The target is a thioredoxin-like fold domain-containing protein from an Acidobacteriota bacterium.

Target sequence: MEAESYENPDLASFINENFVPLGVHINENRKNFHRFDVVWTPTVLVSNADGKERYRLEGYLSKDEFRAFLEMGLGRVAFMKKDFANAEKHYSNVLDQNPDSHFAPEAVYYRGVSNYSSTHDHTVLADVAKTFTEKYQDSEWALKSVPWLNE

Starting minibinder sequence: MIPLTDEEMEEEARDIAEKYRDVRSQEAQAQLVYRELSELHPEMDPDDFFDLFNRAMDHLREYRRRYRARRA

Predicted complex (target, then binder):
């Protein structure tokens, strides 16, 4: 099952540059080496360099959605390290690749939180909440953004 | 301020979710939890604050899921 994720040359390059598989451990980029345990069938885990789980997938995804999942994991690892610039970049990459991705609502939310966490600009959170009044209304992230409508 | 440990974050999230678990409006729940956590942690770094808030909201989601399962 891991083999299909590695058969796409563009996906394989992305994995090799950002992850250390264990048998399938994948390092993050040069500045932020992270170790990831990836278990495919039907659960996939993204872990930081210390082996702490940061993001989890249960079930199967298309190749494009699996790439988005991995990008979300990189964003989450960066976010938990307070590397908000790189977190924001990873979440933006998810949205740029596919705004209809299953991960898009979470990416919108955490991109905004990442930006706010570094800039303290309240308008970013309000913009996120406005986005959820227009898109992704059924997602849990829409509910989590509700308090920002009154900011 | 001393950052909360992962265990402390989870315990506080669970406690506040339990406090508001019976509020019927999900939007009202979100606003009440957010307001109280803001009052309890006025100096918390934003990323930690939203991590705590989201943990509380996840517990409330789980309570609603279990409640619906019992009535189904």
């Amino acid at each position: 099952m891991e083999a299909e994720s590695y058969e796409n040359p563009d996906l394989a390059s992305f994995i090799n540059e950002n992850f250390v598989p264990l048998g399938v451990h994948i390092n993050e980029n040069r500045k932020n080496f992270h170790r990831f345990d990836v278990v495919w069938t039907p659960t996939v885990l993204v872990s930081n360099a210390d082996g702490k789980e940061r993001y989890r997938l249960e079930g199967y995804l298309s190749k494009d959605e699996f790439r988005a999942f991995l990008e979300m994991g990189l964003g989450r690892v960066a976010f938990m390290k307070k590397d908000f610039a790189n977190a924001e970049k990873h979440y933006s990459n998810v949205l740029d690749q596919n705004p209809d991705s299953h991960f898009a609502p979470e990416a919108v939310y955490y991109r905004g939180v990442s930006n706010y966490s570094s800039t303290h600009d309240h308008t970013v959170l309000a913009d996120v909440a406005k986005t959820f009044t227009e898109k992704y209304q059924d997602s849990e992230w829409a509910l989590k953004s509700v308090p920002w409508l009154n900011e | 301020m001393i950052p909360l440990t992962d265990e402390e974050m989870e315990e506080e999230a669970r406690d506040i979710a339990e406090k508001y678990r019976d509020v019927r409006s999900q939007e009202a729940q979100a606003q009440l939890v957010y307001r109280e956590l803001s009052e309890l942690h006025p100096e918390m770094d934003p990323d930690d604050f939203f991590d705590l808030f989201n943990r509380a909201m996840d517990h409330l989601r789980e309570y609603r899921r279990r409640y619906r399962a019992r009535r189904a």

All structures and binding changes here come from a model's prediction of each variant's interface, and none has been measured.

## Round 1: Gln31 to Arg

Status of Gln31 to Arg, in the binder's second helix: predicted affinity improves over the starting design. Glutamine rests against the target's Val146. Arginine keeps that contact and adds a hydrogen bond to the Val146 backbone, so its longer reach and hydrogen-donating tip may account for the gain. This variant becomes the reference, the design on which further mutations are made.

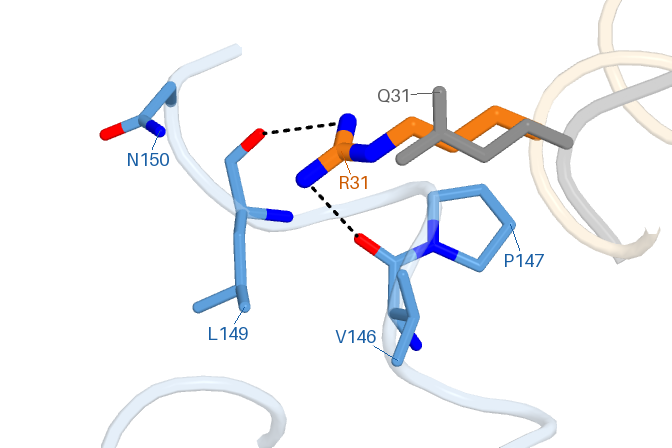
Gln31 to Arg, with the old side chain in gray, the new one in orange, and target residues Val146, Pro147, Leu149 and Asn150 in blue. The close-ups each come from a single predicted structure, whose polar contacts are dashed; the discussion ignores those that don't recur across predictions.

## Round 2: Asp58 to Arg

For the Asp58 to Arg variant, we'd expect binding to be weaker than the reference's. Asp58, in the binder's third helix, forms a salt bridge with target Lys144 while lying near the like-charged Glu140. Arginine finds no stable partner in either, and binder Phe53 also loses contact with target Pro147. The pairing with Lys144 appears to be worth more than relief from the neighboring acid. Asp58 stays.

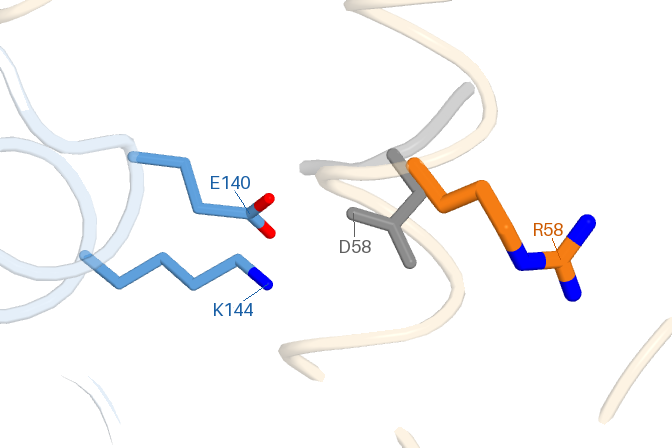
Asp58 to Arg beside target Glu140 and Lys144.

## Round 3: Ala28 to Glu

Ala28 to Glu, in the second helix, leaves the design an equally good binder by prediction. Neither side chain engages the target consistently, which probably explains why the added charge is tolerated. Binder Arg31 loses its hydrogen bond to the target's Val146 backbone at no evident cost, casting doubt on that bond as the source of the first gain. The mutation is not carried forward.

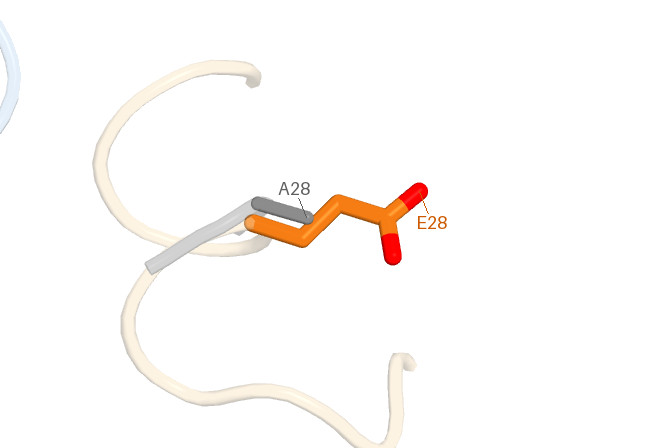
Ala28 to Glu, with no target residue near enough to be drawn.

## Round 4: Arg31 to Phe and Tyr34 to His

Status of Arg31 to Phe with Tyr34 to His: predicted affinity falls far below the reference's. Before the change, Arg31 engages target Val146, while Tyr34, a turn further along the second helix, lies against target Pro147 and Trp148 and hydrogen bonds to the latter. The variant cannot be placed reliably on the target, so its contacts are unknown. Phenylalanine has no polar tip and histidine is shorter than tyrosine, but the damage cannot be assigned to either alone. Both are dropped.

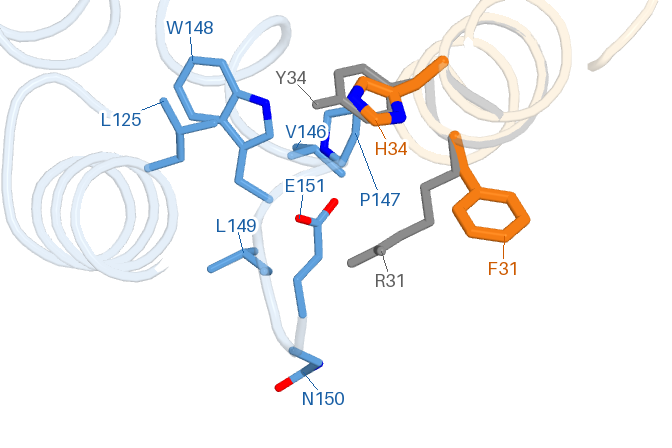
Arg31 to Phe and Tyr34 to His, laid onto the earlier design's pose, with target residues including Leu125, Val146, Pro147 and Trp148.

## Round 5: Met57 to Ala

For the Met57 to Ala variant, we'd expect binding to be much weaker than the reference's. From the third helix, methionine lies across target Leu143 and Lys144, whereas alanine reaches only Lys144. A lone methyl group is probably too small to cover the nonpolar surface formed by the leucine and the lysine's hydrocarbon stem. The reference is unchanged.

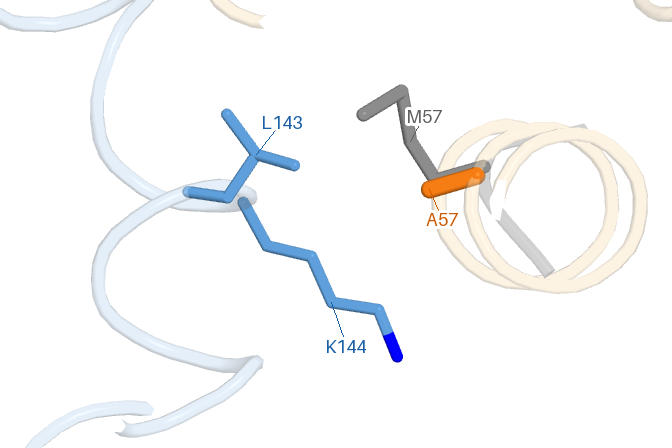
Met57 to Ala opposite target Leu143 and Lys144.

## Round 6: Glu27 to Lys and Met57 to Val

Glu27 to Lys together with Met57 to Val leaves the design a stronger predicted binder. In the second helix, Lys27 leans on target Val146 as glutamate did, despite the reversed charge. Val57 keeps contact with both Leu143 and Lys144 on the target, suggesting that a compact branched side chain supplies the bulk alanine lacks. Elsewhere, binder Arg61 comes to rest on target Leu143, while binder Asn54 loses its packing against target Tyr109. Neither mutation is tested alone, so the gain belongs to the pair, and both enter the reference.

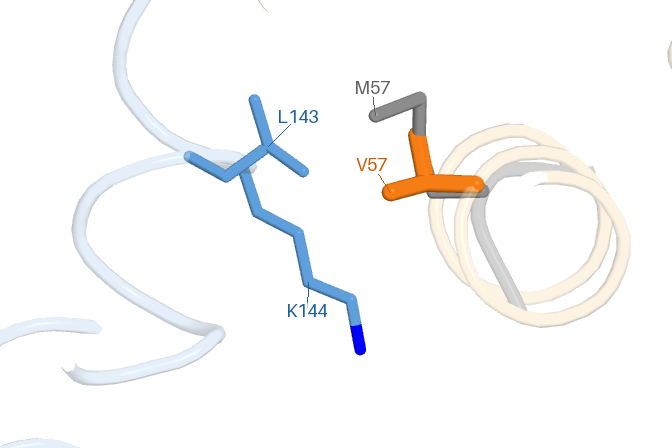
Met57 to Val with target Leu143 and Lys144.

## Round 7: Ala30 to Val

Status of Ala30 to Val, in the second helix: predicted affinity holds at the reference's level. Alanine sits against target Pro147, and valine extends to Leu143 as well. Binder Asn54 also regains its packing with target Tyr109. There seems to be room for a slightly larger nonpolar group, but the extra contact brings no clear benefit, and Ala30 stays.

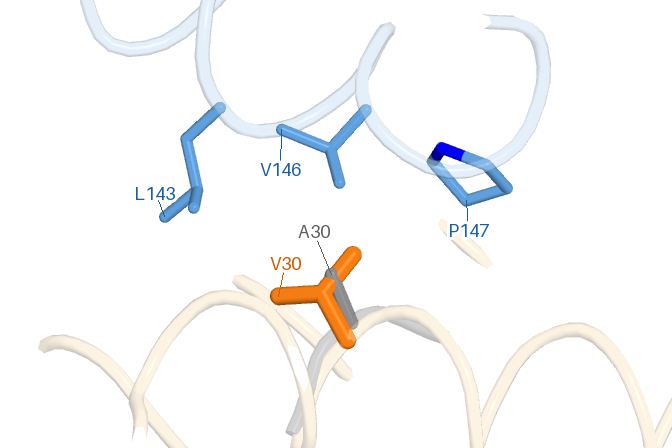
Ala30 to Val among target Leu143, Val146 and Pro147.

## Round 8: Lys27 to Phe

For the Lys27 to Phe variant, we'd expect far weaker binding than the reference's. Lysine lies along target Val146, but with phenylalanine the model gives no trustworthy arrangement of the complex. Since glutamate and lysine both fit here, the position may need a flexible chain with a water-compatible end, although there are no new contacts to confirm this. Lys27 is kept.

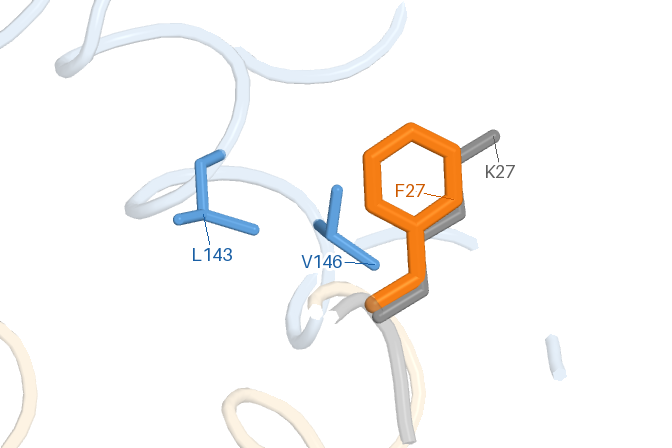
Lys27 to Phe near target Leu143 and Val146.

## Round 9: Phe53 to Ala

Phe53 to Ala leaves the design a much weaker binder in the model. The ring projects from the third helix onto target Lys144 and Pro147. Alanine makes no lasting contact, and the binder adopts a different pose. Aromatic rings pack well against proline and lysine stems, so Phe53 plausibly helps fix the binder's orientation. It remains in the reference.

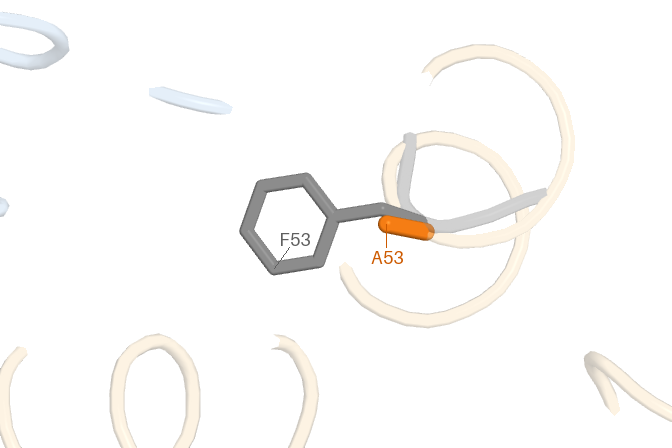
Phe53 to Ala, with the old binder laid onto the new pose and no target residue close enough to show.

## Round 10: Gln26 to Arg

Status of Gln26 to Arg, in the second helix: predicted affinity drops relative to the reference. Both side chains touch target Leu143, but binder Arg61 loses its own contact with that leucine. A larger residue at 26 may disturb the packing around it, perhaps with added repulsion between the arginines. Gln26 stays.

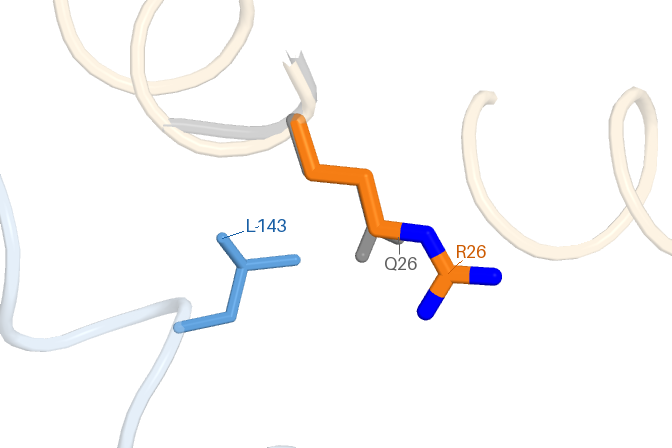
Gln26 to Arg next to target Leu143.

## Round 11: Asp45 to Gln

For the Asp45 to Gln variant, we'd expect binding on par with the reference's. Asp45, in the loop before the third helix, forms a salt bridge with target Lys82, and neutral glutamine has no persistent partner. Binder Ala30 also leaves target Pro147, and binder Asn54 loses its hydrogen bond to target Tyr110. The bridge seems dispensable, possibly because binder Asp47 also pairs with Lys82. The mutation is not adopted.

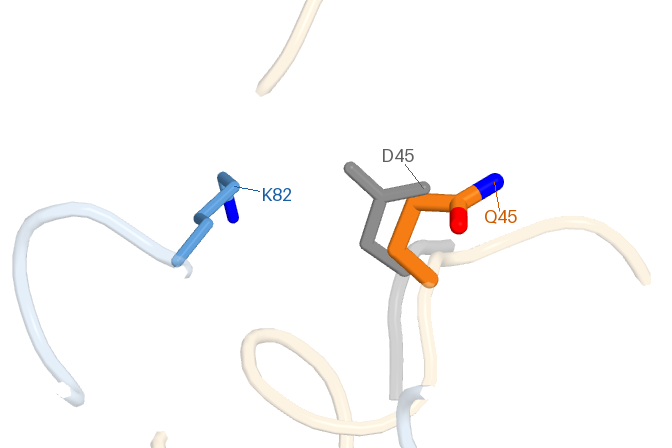
Asp45 to Gln beside target Lys82.

## Round 12: Arg31 to Trp

Arg31 to Trp leaves the design a weaker predicted binder. In the current reference, arginine contacts target Val146, hydrogen bonds to its backbone and forms a salt bridge with target Glu151. Tryptophan trades all of this for contact with target Pro147, which binder Ala30 no longer touches. The bulky ring may be crowding its neighbor away. Arg31 is retained.

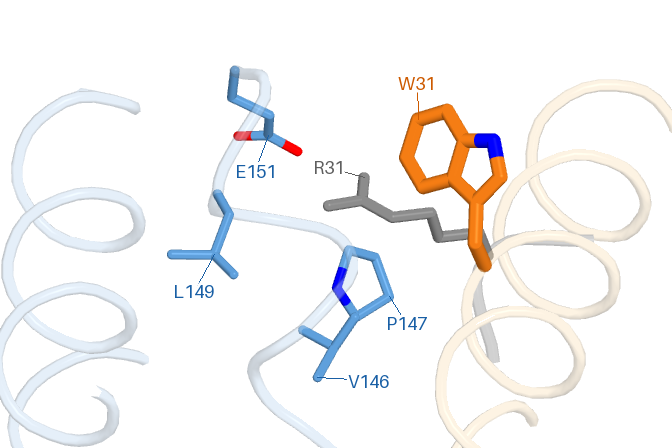
Arg31 to Trp with target Val146, Pro147, Leu149 and Glu151.

## Round 13: Arg31 to Val

Status of Arg31 to Val: predicted affinity is about that of the reference. Valine only grazes target Val146 and Pro147 and can make neither of arginine's polar interactions. Their loss alone is therefore unlikely to explain the tryptophan result, and bulk is the better guess. The contacts do not explain why valine matches arginine when glutamine, in an earlier background, falls short. The reference keeps Arg31.

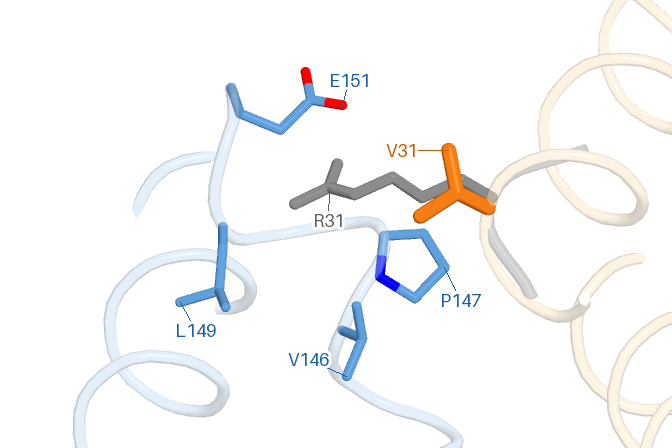
Arg31 to Val facing target Val146, Pro147, Leu149 and Glu151.

## Round 14: Asp48 to Ser

For the Asp48 to Ser variant, we'd expect binding similar to the reference's. Asp48, early in the third helix, has only a glancing contact with target Lys82, and serine has no steady one. Binder Asp47 slips away from target Phe84 with no apparent penalty. This peripheral charge seems to contribute little, and the reference is unchanged.

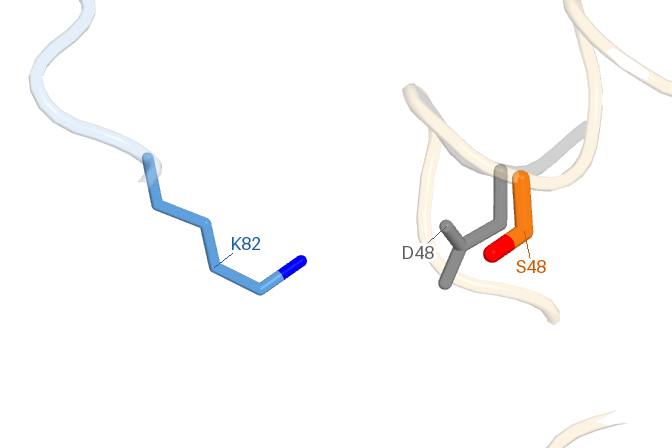
Asp48 to Ser near target Lys82.

## Round 15: Gln26 to His

Gln26 to His leaves the design a weaker binder by prediction. Histidine still meets target Leu143, but binder Ala30 loses contact with target Pro147. As with arginine here, the local contact survives while another gives way, so a bulkier group may alter how the binder sits. The Ala30 contact is probably not the whole explanation, since Round 11 loses it harmlessly. Gln26 stays.

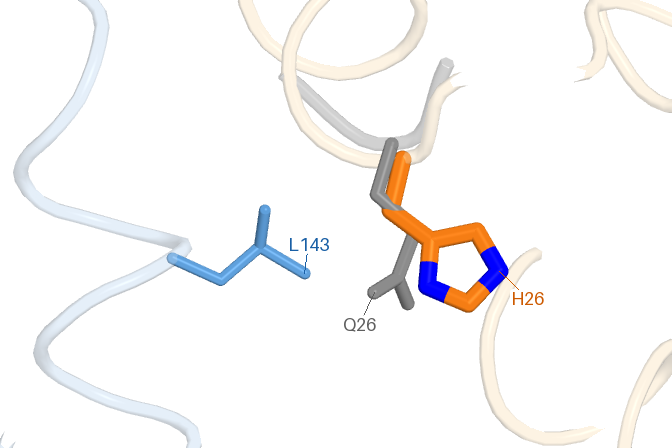
Gln26 to His alongside target Leu143.

## Round 16: Asp47 to Val

Status of Asp47 to Val, near the start of the third helix: predicted affinity improves over the reference. Aspartate forms a salt bridge with target Lys82, but holds its charge against the target's Phe79 and Phe84. Valine gives up the bridge, keeps both rings and adds target Met80, while binder Pro46 loses contact with target Tyr116. A nonpolar side chain likely suits this patch because it avoids the cost of stripping water from a carboxylate. The mutation is carried forward.

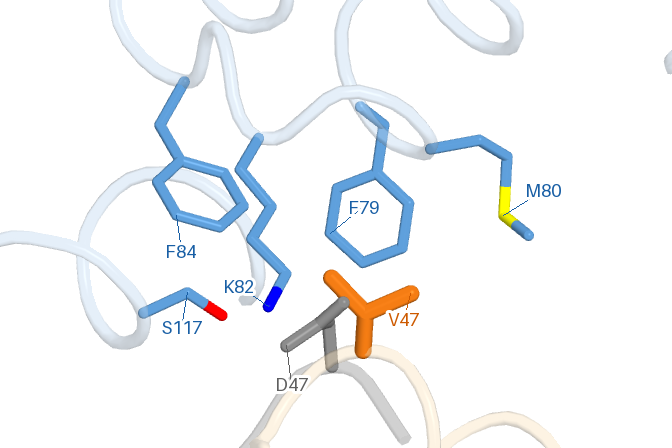
Asp47 to Val among target Phe79, Met80, Lys82, Phe84 and Ser117.

## The resulting design

The best design is the Round 16 variant, which carries Glu27 to Lys, Gln31 to Arg, Asp47 to Val and Met57 to Val. Its predicted binding is far stronger than the starting design's, and its interface is modelled with confidence.

Final sequence: MIPLTDEEMEEEARDIAEKYRDVRSQKAQARLVYRELSELHPEMDPVDFFDLFNRAVDHLREYRRRYRARRA

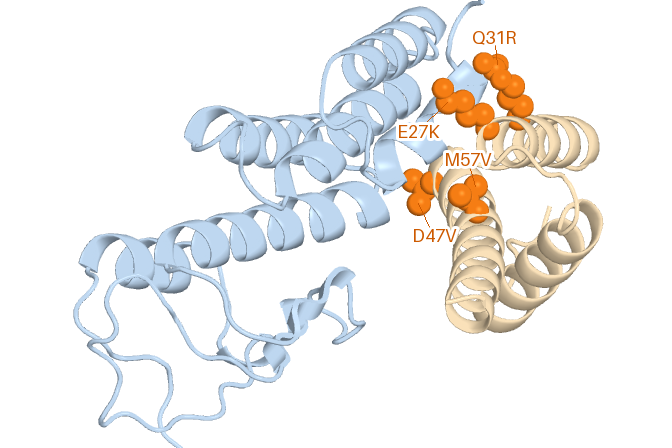
The whole final complex, with the target in pale blue, the binder in pale orange and the side chains that differ from the start as orange spheres.

## What this target wants

The predictions favor nonpolar coverage of the target's Leu143, Lys144, Val146, Pro147 and Trp148. The clearest evidence is for binder Phe53 and a medium-sized hydrophobic residue, valine or methionine, at 57. Binder Tyr34 and Phe50 both contact target Trp148, though neither is tested alone. At the separate patch of target Phe79, Met80 and Phe84, valine at binder position 47 is favored over an acid, even at the price of a salt bridge.

Around these patches, the model prefers glutamine at binder position 26, a flexible charged residue at 27, and aspartate at 58 facing target Lys144. Arginine suits 31, where it finishes paired with target Glu151 but without its backbone hydrogen bond, and valine does about as well. Binder Asn54 hydrogen bonds to target Tyr109 and Tyr110, and binder Arg61 pairs with target Glu140, but their importance is untested. Binder positions 28, 30, 45 and 48 each tolerate the substitution tried.

On the binder, the predictions argue against alanine at 53 or 57, arginine at 58, arginine or histidine at 26, and large aromatic rings at 27 or 31.